User: The target is a lysozyme inhibitor LprI-like N-terminal domain-containing protein from Oxalobacteraceae, and the binder is an antibody Fv.

Target sequence: MKNYLFLVLIAASSLVSADPRYVPTERDVLGELSQRSKLPEAELKQILSNCDINQTNTNLCAYRDQIVVELTFKHAIDEWEKARDTDCAKSAERDYGGGSMKPTAQAICVIAETKKMIQRIRRVK

Starting Fv: VH: QVQLQQWGAGLLKPSETLSLTCAVYGGSFSGYHWSWIRQPPGKGLEWIGEIDQSGSTNYNPSLKSRVTMSVDTSKNQFSLKVSSVTAADTAVYFCARLDPLSQDFDVWGKGTTVTVSS VL: QSVLTQPPSASGTPGQRVSISCSGSSSNNGIFLVWWYQQLPGTAPKLLIFFNFFRPSGVPDRFSGSKSGTSASLAISGLRSEDEADYYCAAIDSKLKTTVFGTGTKVTVL

Predicted starting complex, target first:
Amino acid sequence: MKNYLFLVLIAASSLVSADPRYVPTERDVLGELSQRSKLPEAELKQILSNCDINQTNTNLCAYRDQIVVELTFKHAIDEWEKARDTDCAKSAERDYGGGSMKPTAQAICVIAETKKMIQRIRRVK
Amino acid sequence: QVQLQQWGAGLLKPSETLSLTCAVYGGSFSGYHWSWIRQPPGKGLEWIGEIDQSGSTNYNPSLKSRVTMSVDTSKNQFSLKVSSVTAADTAVYFCARLDPLSQDFDVWGKGTTVTVSS
Amino acid sequence: QSVLTQPPSASGTPGQRVSISCSGSSSNNGIFLVWWYQQLPGTAPKLLIFFNFFRPSGVPDRFSGSKSGTSASLAISGLRSEDEADYYCAAIDSKLKTTVFGTGTKVTVL
Repeated sequence: MKNYLFLVLIAASSLVSADPRYVPTERDVLGELSQRSKLPEAELKQILSNCDINQTNTNLCAYRDQIVVELTFKHAIDEWEKARDTDCAKSAERDYGGGSMKPTAQAICVIAETKKMIQRIRRVK
Repeated sequence: QVQLQQWGAGLLKPSETLSLTCAVYGGSFSGYHWSWIRQPPGKGLEWIGEIDQSGSTNYNPSLKSRVTMSVDTSKNQFSLKVSSVTAADTAVYFCARLDPLSQDFDVWGKGTTVTVSS
Repeated sequence: QSVLTQPPSASGTPGQRVSISCSGSSSNNGIFLVWWYQQLPGTAPKLLIFFNFFRPSGVPDRFSGSKSGTSASLAISGLRSEDEADYYCAAIDSKLKTTVFGTGTKVTVL
């Protein structure tokens, strides 16, 4: 049994309204930094309060900043993928219903939208 | 290249409703959020709110009780209304495109000067 | 609502380096993600920096962003007369889910 059905149900129930602006939470950033650095979160909280004390602290604060940007970008892409998949499923259902062409039409839609996103990303230098 | 063109009444009396419209040319309306930002004379920028193509809105809490935004997707337009204006609402009002991927305002209108007589 | 504080002014001569600080109240529990905008006189703002560090296409590399703790900075190296403008930082208030602009810095080229 695949976990996609569970994810779809959670996303549908929790995303009825427009998605507000995203900033990663301290918990998510600390958890990711702890995982990558192999340091406990409690120790990292002390280090991140003292970024300028020594080079070790400066490096870990830079890694925290890197993770903030990475999580922000991953969230934006994940939200875009969900919207793309929803829109393409609606379009394929509208145009083909339950017919045998629906999976092909949906895949073509996903390809076209993904190509548009690739072009949009490439304008960033 | 995307361009934003904005218009609306520039001179208001206290208690009137400010109404501005912004049209989007040369680009997709979908996939972005559409925002209003104002700047009182000689002062800084204040974000008013944003709207997407579905009509979903997010407003500055300090203005939320007086602000309404709307979209007309058939015309690629979005609009701002601010009710019960006072002299404090005197500002240049900009429409802007928000890119939700980078969460920045990458395209701006030229601005509309709104003056509320005291 | 969060407040992003900038110095009201900064100045330099052509070729110098000018830095503008942006300090915020910590409504985001130490997470500080910053954008920078330039506003030339009589014009709409223009994006210079996003996600603390990145320049969009068309922004010269003499503009750079940096961050230290809960303070961010925009640096302008090789200052030119066309850099005379107002500069704004921006961030997201994570509690209110809003964009907050800094108080603004007028840069004068002497």

Where does the Fv sit?

Model: It covers a target loop around P20 and R21 and a helical face running from R64 to A76 and across to R120. Every structure and binding outcome here comes from computation, not experiment. Numbering is sequential along each chain; binder residues carry VH or VL, and all others are the target's.

User: VH L98, in CDR-H3, rests against R21. What does VH L98→H do?

Model: The prediction is essentially unchanged, so leucine stays. Histidine contacts P20 instead, apparently an even trade.

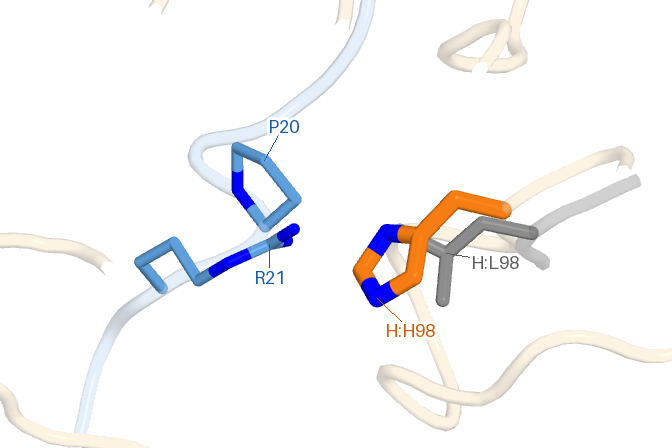
VH L98→H near P20 and R21, with the old side chain gray, the new one orange and target residues blue. The close-ups each come from a single predicted structure, whose polar contacts are dashed; the text counts only contacts that most of the models share.

User: What about VL F32→Y, at a CDR-L1 position with no steady contact?

Model: The modelled interface improves, making this the best design so far. Tyrosine meets R64, and the pose shifts: VH CDR-H2 gains contact with P20, while VH L101 leaves M117 and R120. The benefit may come from that rearrangement.

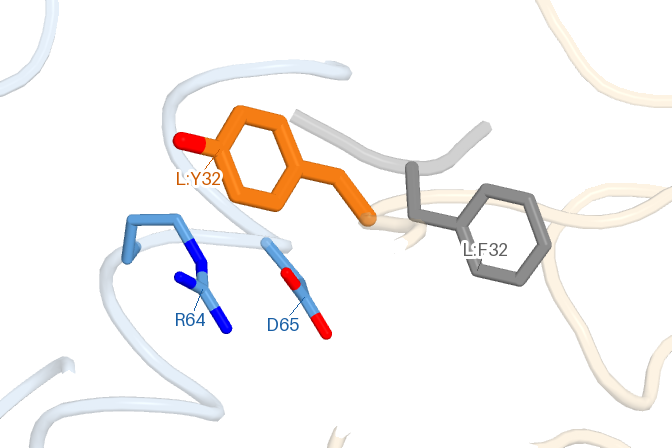
VL F32→Y beside R64 and D65.

User: VH D99, in CDR-H3, forms salt bridges with R120 and K125. How does VH D99→Y fare?

Model: It brings a large predicted loss. No reliable pose emerges, plausibly because neutral, bulky tyrosine cannot replace those charge pairs.

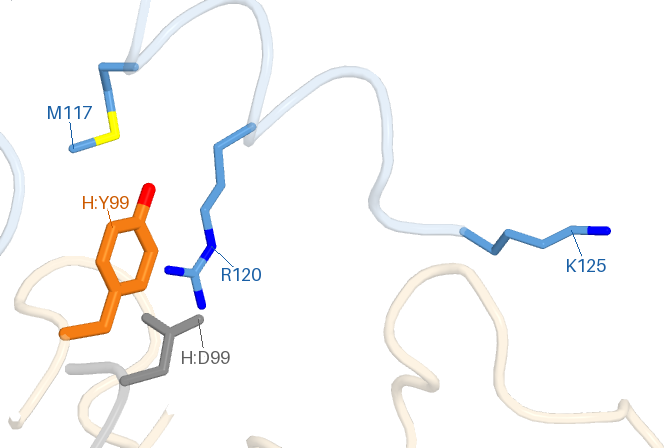
VH D99→Y with M117, R120 and K125.

User: And VH H33→Y/Q103→N? The CDR-H1 histidine touches P20 and hydrogen-bonds to its backbone; the CDR-H3 glutamine bonds to Y22's backbone and touches T72.

Model: This variant comes out far behind in the prediction, without a dependable pose. A larger ring and a shorter amide could each spoil a backbone bond, but their effects cannot be separated.

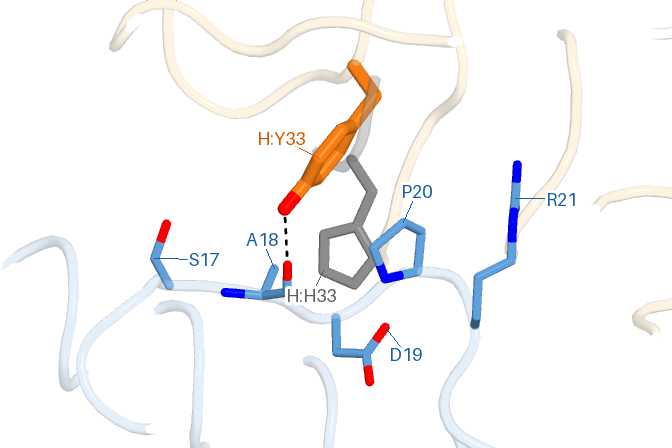
VH H33→Y beside target residues S17 through R21.

User: In CDR-H2, VH S56 and VH T57 only graze the loop around P20. What follows from VH S56→R/T57→V?

Model: Predicted affinity increases, and both mutations are carried forward. Arginine lies against P20 and forms a salt bridge with E79, while valine remains peripheral. Arginine's reach and charge probably help, though it is not tested alone.

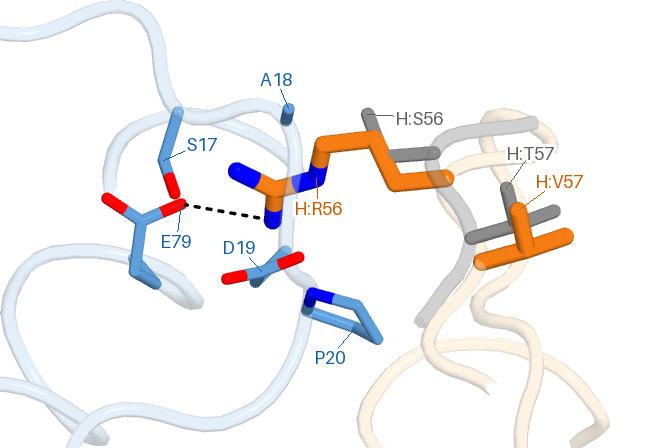
VH S56→R/T57→V with S17 through P20 and E79.

User: What about VL I31→G/F50→Q? The CDR-L1 isoleucine now lacks a steady contact, and the framework phenylalanine leans on K125.

Model: The pair is predicted to stabilize the complex and joins the best design so far. Glycine makes no lasting contact, and glutamine just brushes K125. Elsewhere, VH L101 regains R120, VH Q103 meets R21 and VL K97 meets D19, although VH D104 loses its salt bridge to K125. The benefit may therefore be indirect.

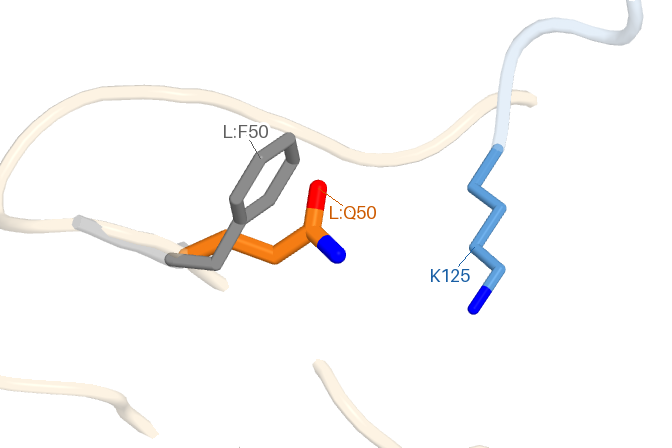
VL F50→Q near K125.

User: VH L98 touches R21, and VH Q103 touches R21 and T72. What happens with VH L98→Y/Q103→L?

Model: The modelled interface deteriorates sharply. Tyrosine bonds to P20's backbone, but leucine hardly reaches the target. The pose shifts, gaining contacts with D87 while VH E50 loses its packing against P20 and R21. The new bonds apparently cannot offset the disturbed loop contacts.

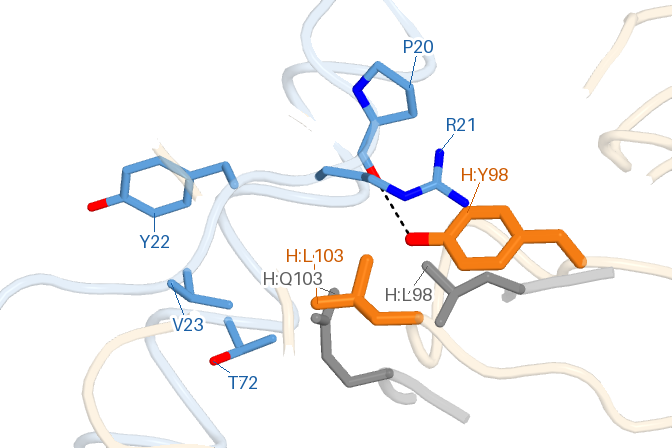
VH L98→Y/Q103→L with P20 through V23 and T72.

User: How about VH L101→E/VL Q50→D? The CDR-H3 leucine sits against F73, A76, I77 and R120, and the glutamine skims K125.

Model: Predicted affinity decreases greatly, and the Fv has no convincing placement. Putting a charge on a largely hydrophobic patch is a likely cause, though the VL mutation may contribute.

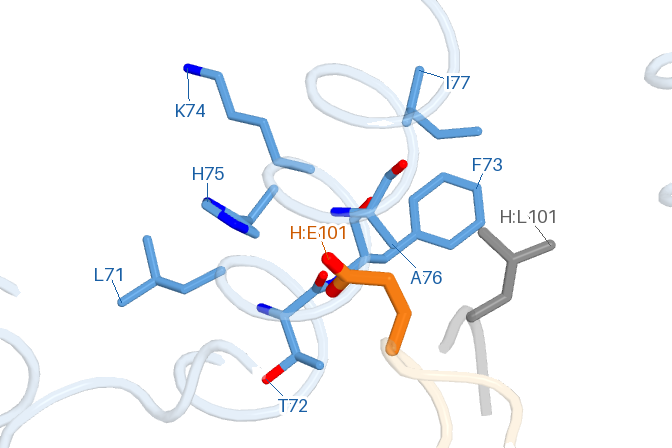
VH L101→E, laid onto the earlier design's pose, with L71 through I77.

User: VH E50, in CDR-H2, touches P20 and salt-bridges R21; VL L33, in CDR-L1, contacts D65, V68 and V69. What does VH E50→Q/VL L33→I give?

Model: A large predicted loss. Glutamine hydrogen-bonds to R21 without pairing charges, isoleucine misses V69, and neighbouring VH residues release P20. Losing the salt bridge may loosen the whole loop, but neither mutation is isolated.

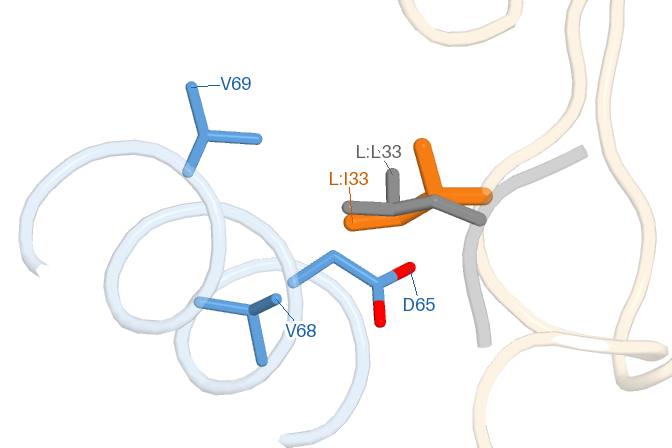
VL L33→I with D65, V68 and V69.

User: VL Y32 contacts R64. What if it reverts, VL Y32→F?

Model: The prediction holds about level, and tyrosine stays. Phenylalanine only grazes R64 and D65. Tyrosine's earlier advantage may depend on the surrounding design, which has since changed.

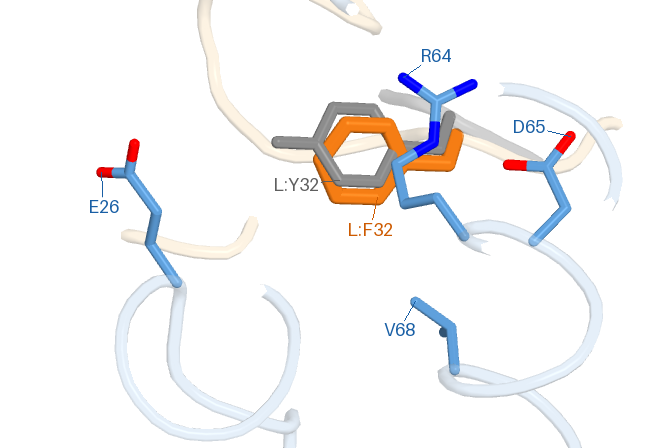
VL Y32→F with E26, R64, D65 and V68.

User: And VH S30→W/L101→I? The CDR-H1 serine scarcely reaches D87, while the leucine covers the patch around F73.

Model: There is no clear predicted change, so neither is kept. Tryptophan contacts W80, A83, R84 and E113; isoleucine contacts F73, A76 and M117. Isoleucine plausibly preserves the hydrophobic fit, but the contacts don't explain why the added surface brings no gain.

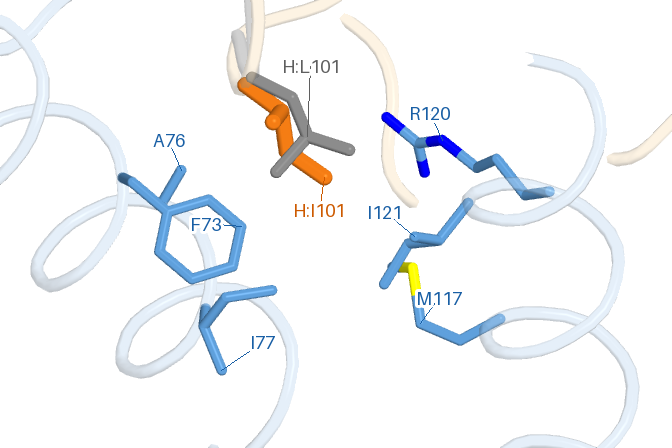
VH L101→I with F73, A76, I77, M117, R120 and I121.

User: The backbone of VH G31, in CDR-H1, hydrogen-bonds to R120, which VH L101 also touches. What about VH G31→R/L101→D?

Model: It is predicted to destabilize the complex severely. In a shifted pose, arginine finds no steady partner, aspartate merely brushes T72 and A76, and VH Y32 loses R120. The hydrophobic patch probably disfavors an acid, and arginine may also repel R120.

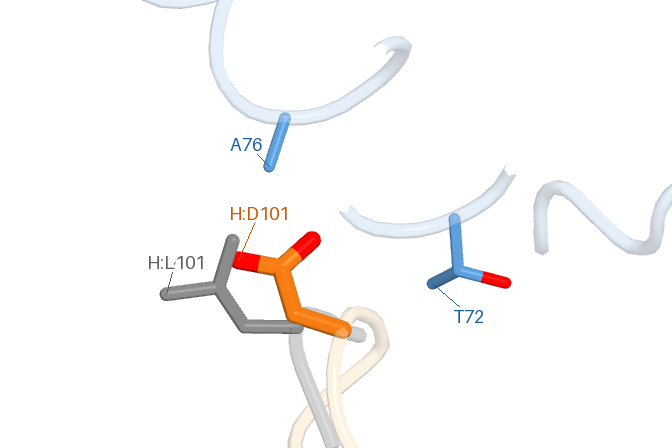
VH L101→D near T72 and A76, with the old binder laid onto the new pose.

User: VL N29, in CDR-L1, grazes E26, and VL K97, in CDR-L3, contacts D19 and V23. How does VL N29→S/K97→R compare?

Model: It roughly ties in the prediction and is not adopted. Serine has no steady contact, and arginine keeps lysine's partners, consistent with a conservative exchange.

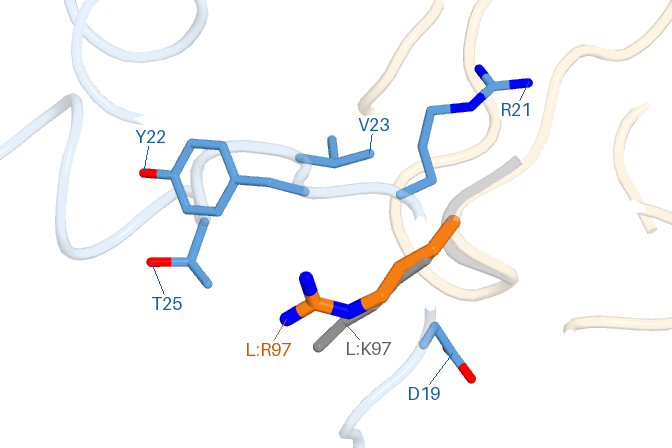
VL K97→R with D19, R21, Y22, V23 and T25.

User: VH Q103 lies against R21 and T72. What does VH Q103→R do?

Model: Predicted affinity decreases steeply, with no trustworthy pose. A longer, positive side chain may crowd this spot and repel R21.

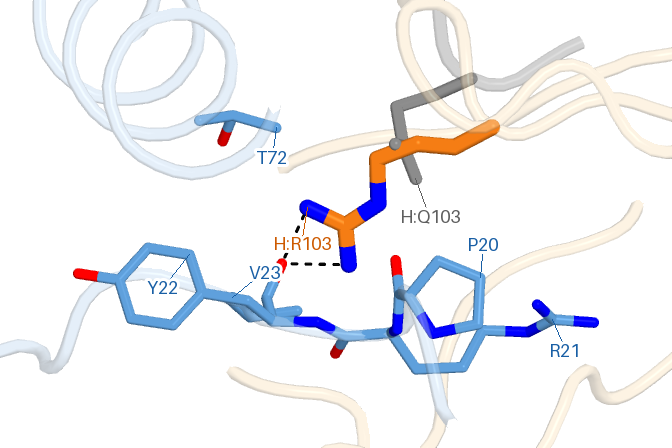
VH Q103→R with P20 through V23 and T72.

User: What about VH L98→F, where leucine touches R21?

Model: The modelled interface is about as good, so leucine remains. Phenylalanine keeps that contact; VH H33 and VL K97 gain contact with R21 as VH Q103 loses it. The packing seems simply redistributed.

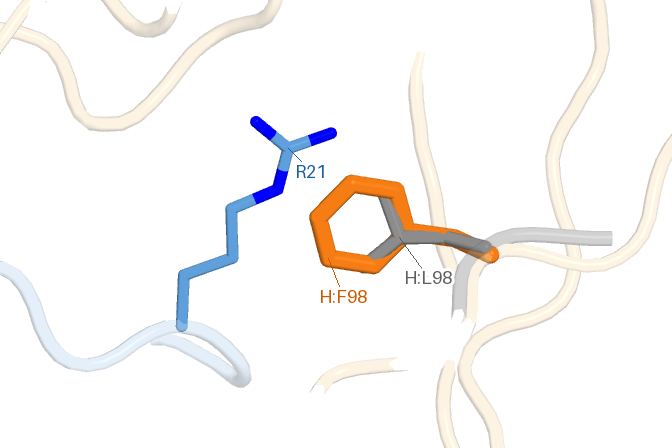
VH L98→F beside R21.

User: VH Y32, in CDR-H1, touches and hydrogen-bonds to R120, while VL Y32 meets R64. And VH Y32→F/VL Y32→W?

Model: Predicted affinity is much the same, and both tyrosines stay. Phenylalanine keeps the R120 packing without the bond, while tryptophan spreads across E26, V29, R64 and V68. The effects may cancel, or both may be small.

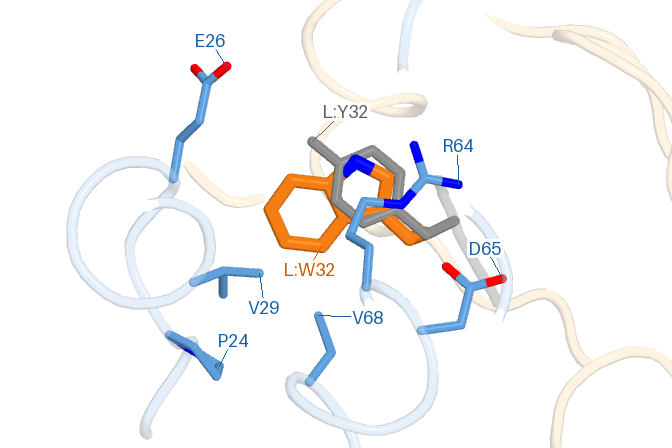
VL Y32→W with P24, E26, V29, R64, D65 and V68.

User: What does VL N29→K/L33→F do? The asparagine skims E26, and the leucine contacts D65, V68 and V69.

Model: It comes out about even in the prediction and is not kept. Lysine still only skims E26, and phenylalanine retains leucine's partners, suggesting room for a ring, although VL framework hydrogen bonds to D52 disappear.

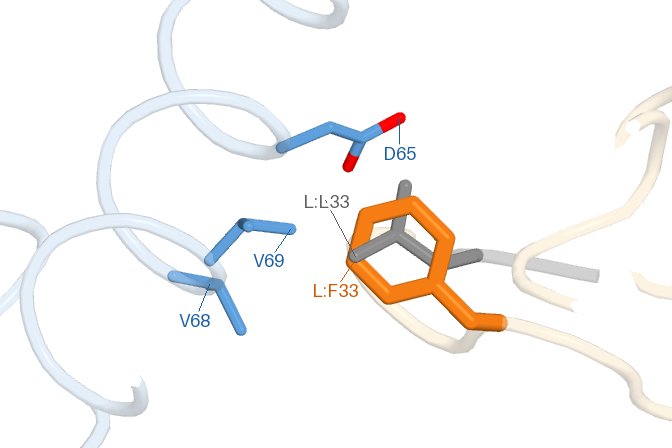
VL L33→F with D65, V68 and V69.

User: Which design is best overall?

Model: The one carrying VH S56→R/T57→V and VL I31→G/F32→Y/F50→Q. It comes out far ahead of the start in the prediction, with a confidently modelled interface.

Final Fv: VH: QVQLQQWGAGLLKPSETLSLTCAVYGGSFSGYHWSWIRQPPGKGLEWIGEIDQSGRVNYNPSLKSRVTMSVDTSKNQFSLKVSSVTAADTAVYFCARLDPLSQDFDVWGKGTTVTVSS VL: QSVLTQPPSASGTPGQRVSISCSGSSSNNGGYLVWWYQQLPGTAPKLLIQFNFFRPSGVPDRFSGSKSGTSASLAISGLRSEDEADYYCAAIDSKLKTTVFGTGTKVTVL

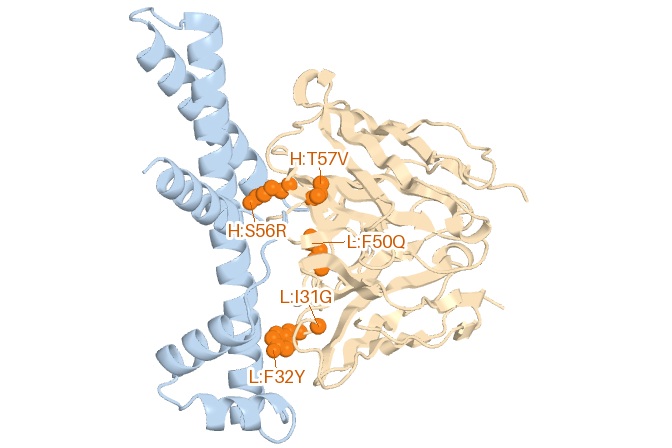
The final complex, with the target pale blue, the binder pale orange and side chains that differ from the start as orange spheres.

User: What does this target want from a binder?

Model: The predictions favor complementary charges around a hydrophobic contact: acids at VH 50 and VH 99 facing R21 and R120, arginine at VH 56 reaching E79, and leucine or isoleucine at VH 101 against F73 and A76. They also favor keeping VH H33 and VH Q103 against the P20 and R21 loop, VH G31 beside R120, aromatics at position 32 of both chains, and leucine or phenylalanine at VL 33 over V68 and V69. VH 98 tolerates leucine, histidine or phenylalanine.

The clearest things to avoid are tyrosine at VH 99 and arginine at VH 103, each a large predicted loss alone. Paired mutations also argue, less certainly, against acids at VH 101, neutralizing VH E50, and asparagine or leucine at VH 103. Variants adding tryptophan at the edges gain contacts but no predicted affinity.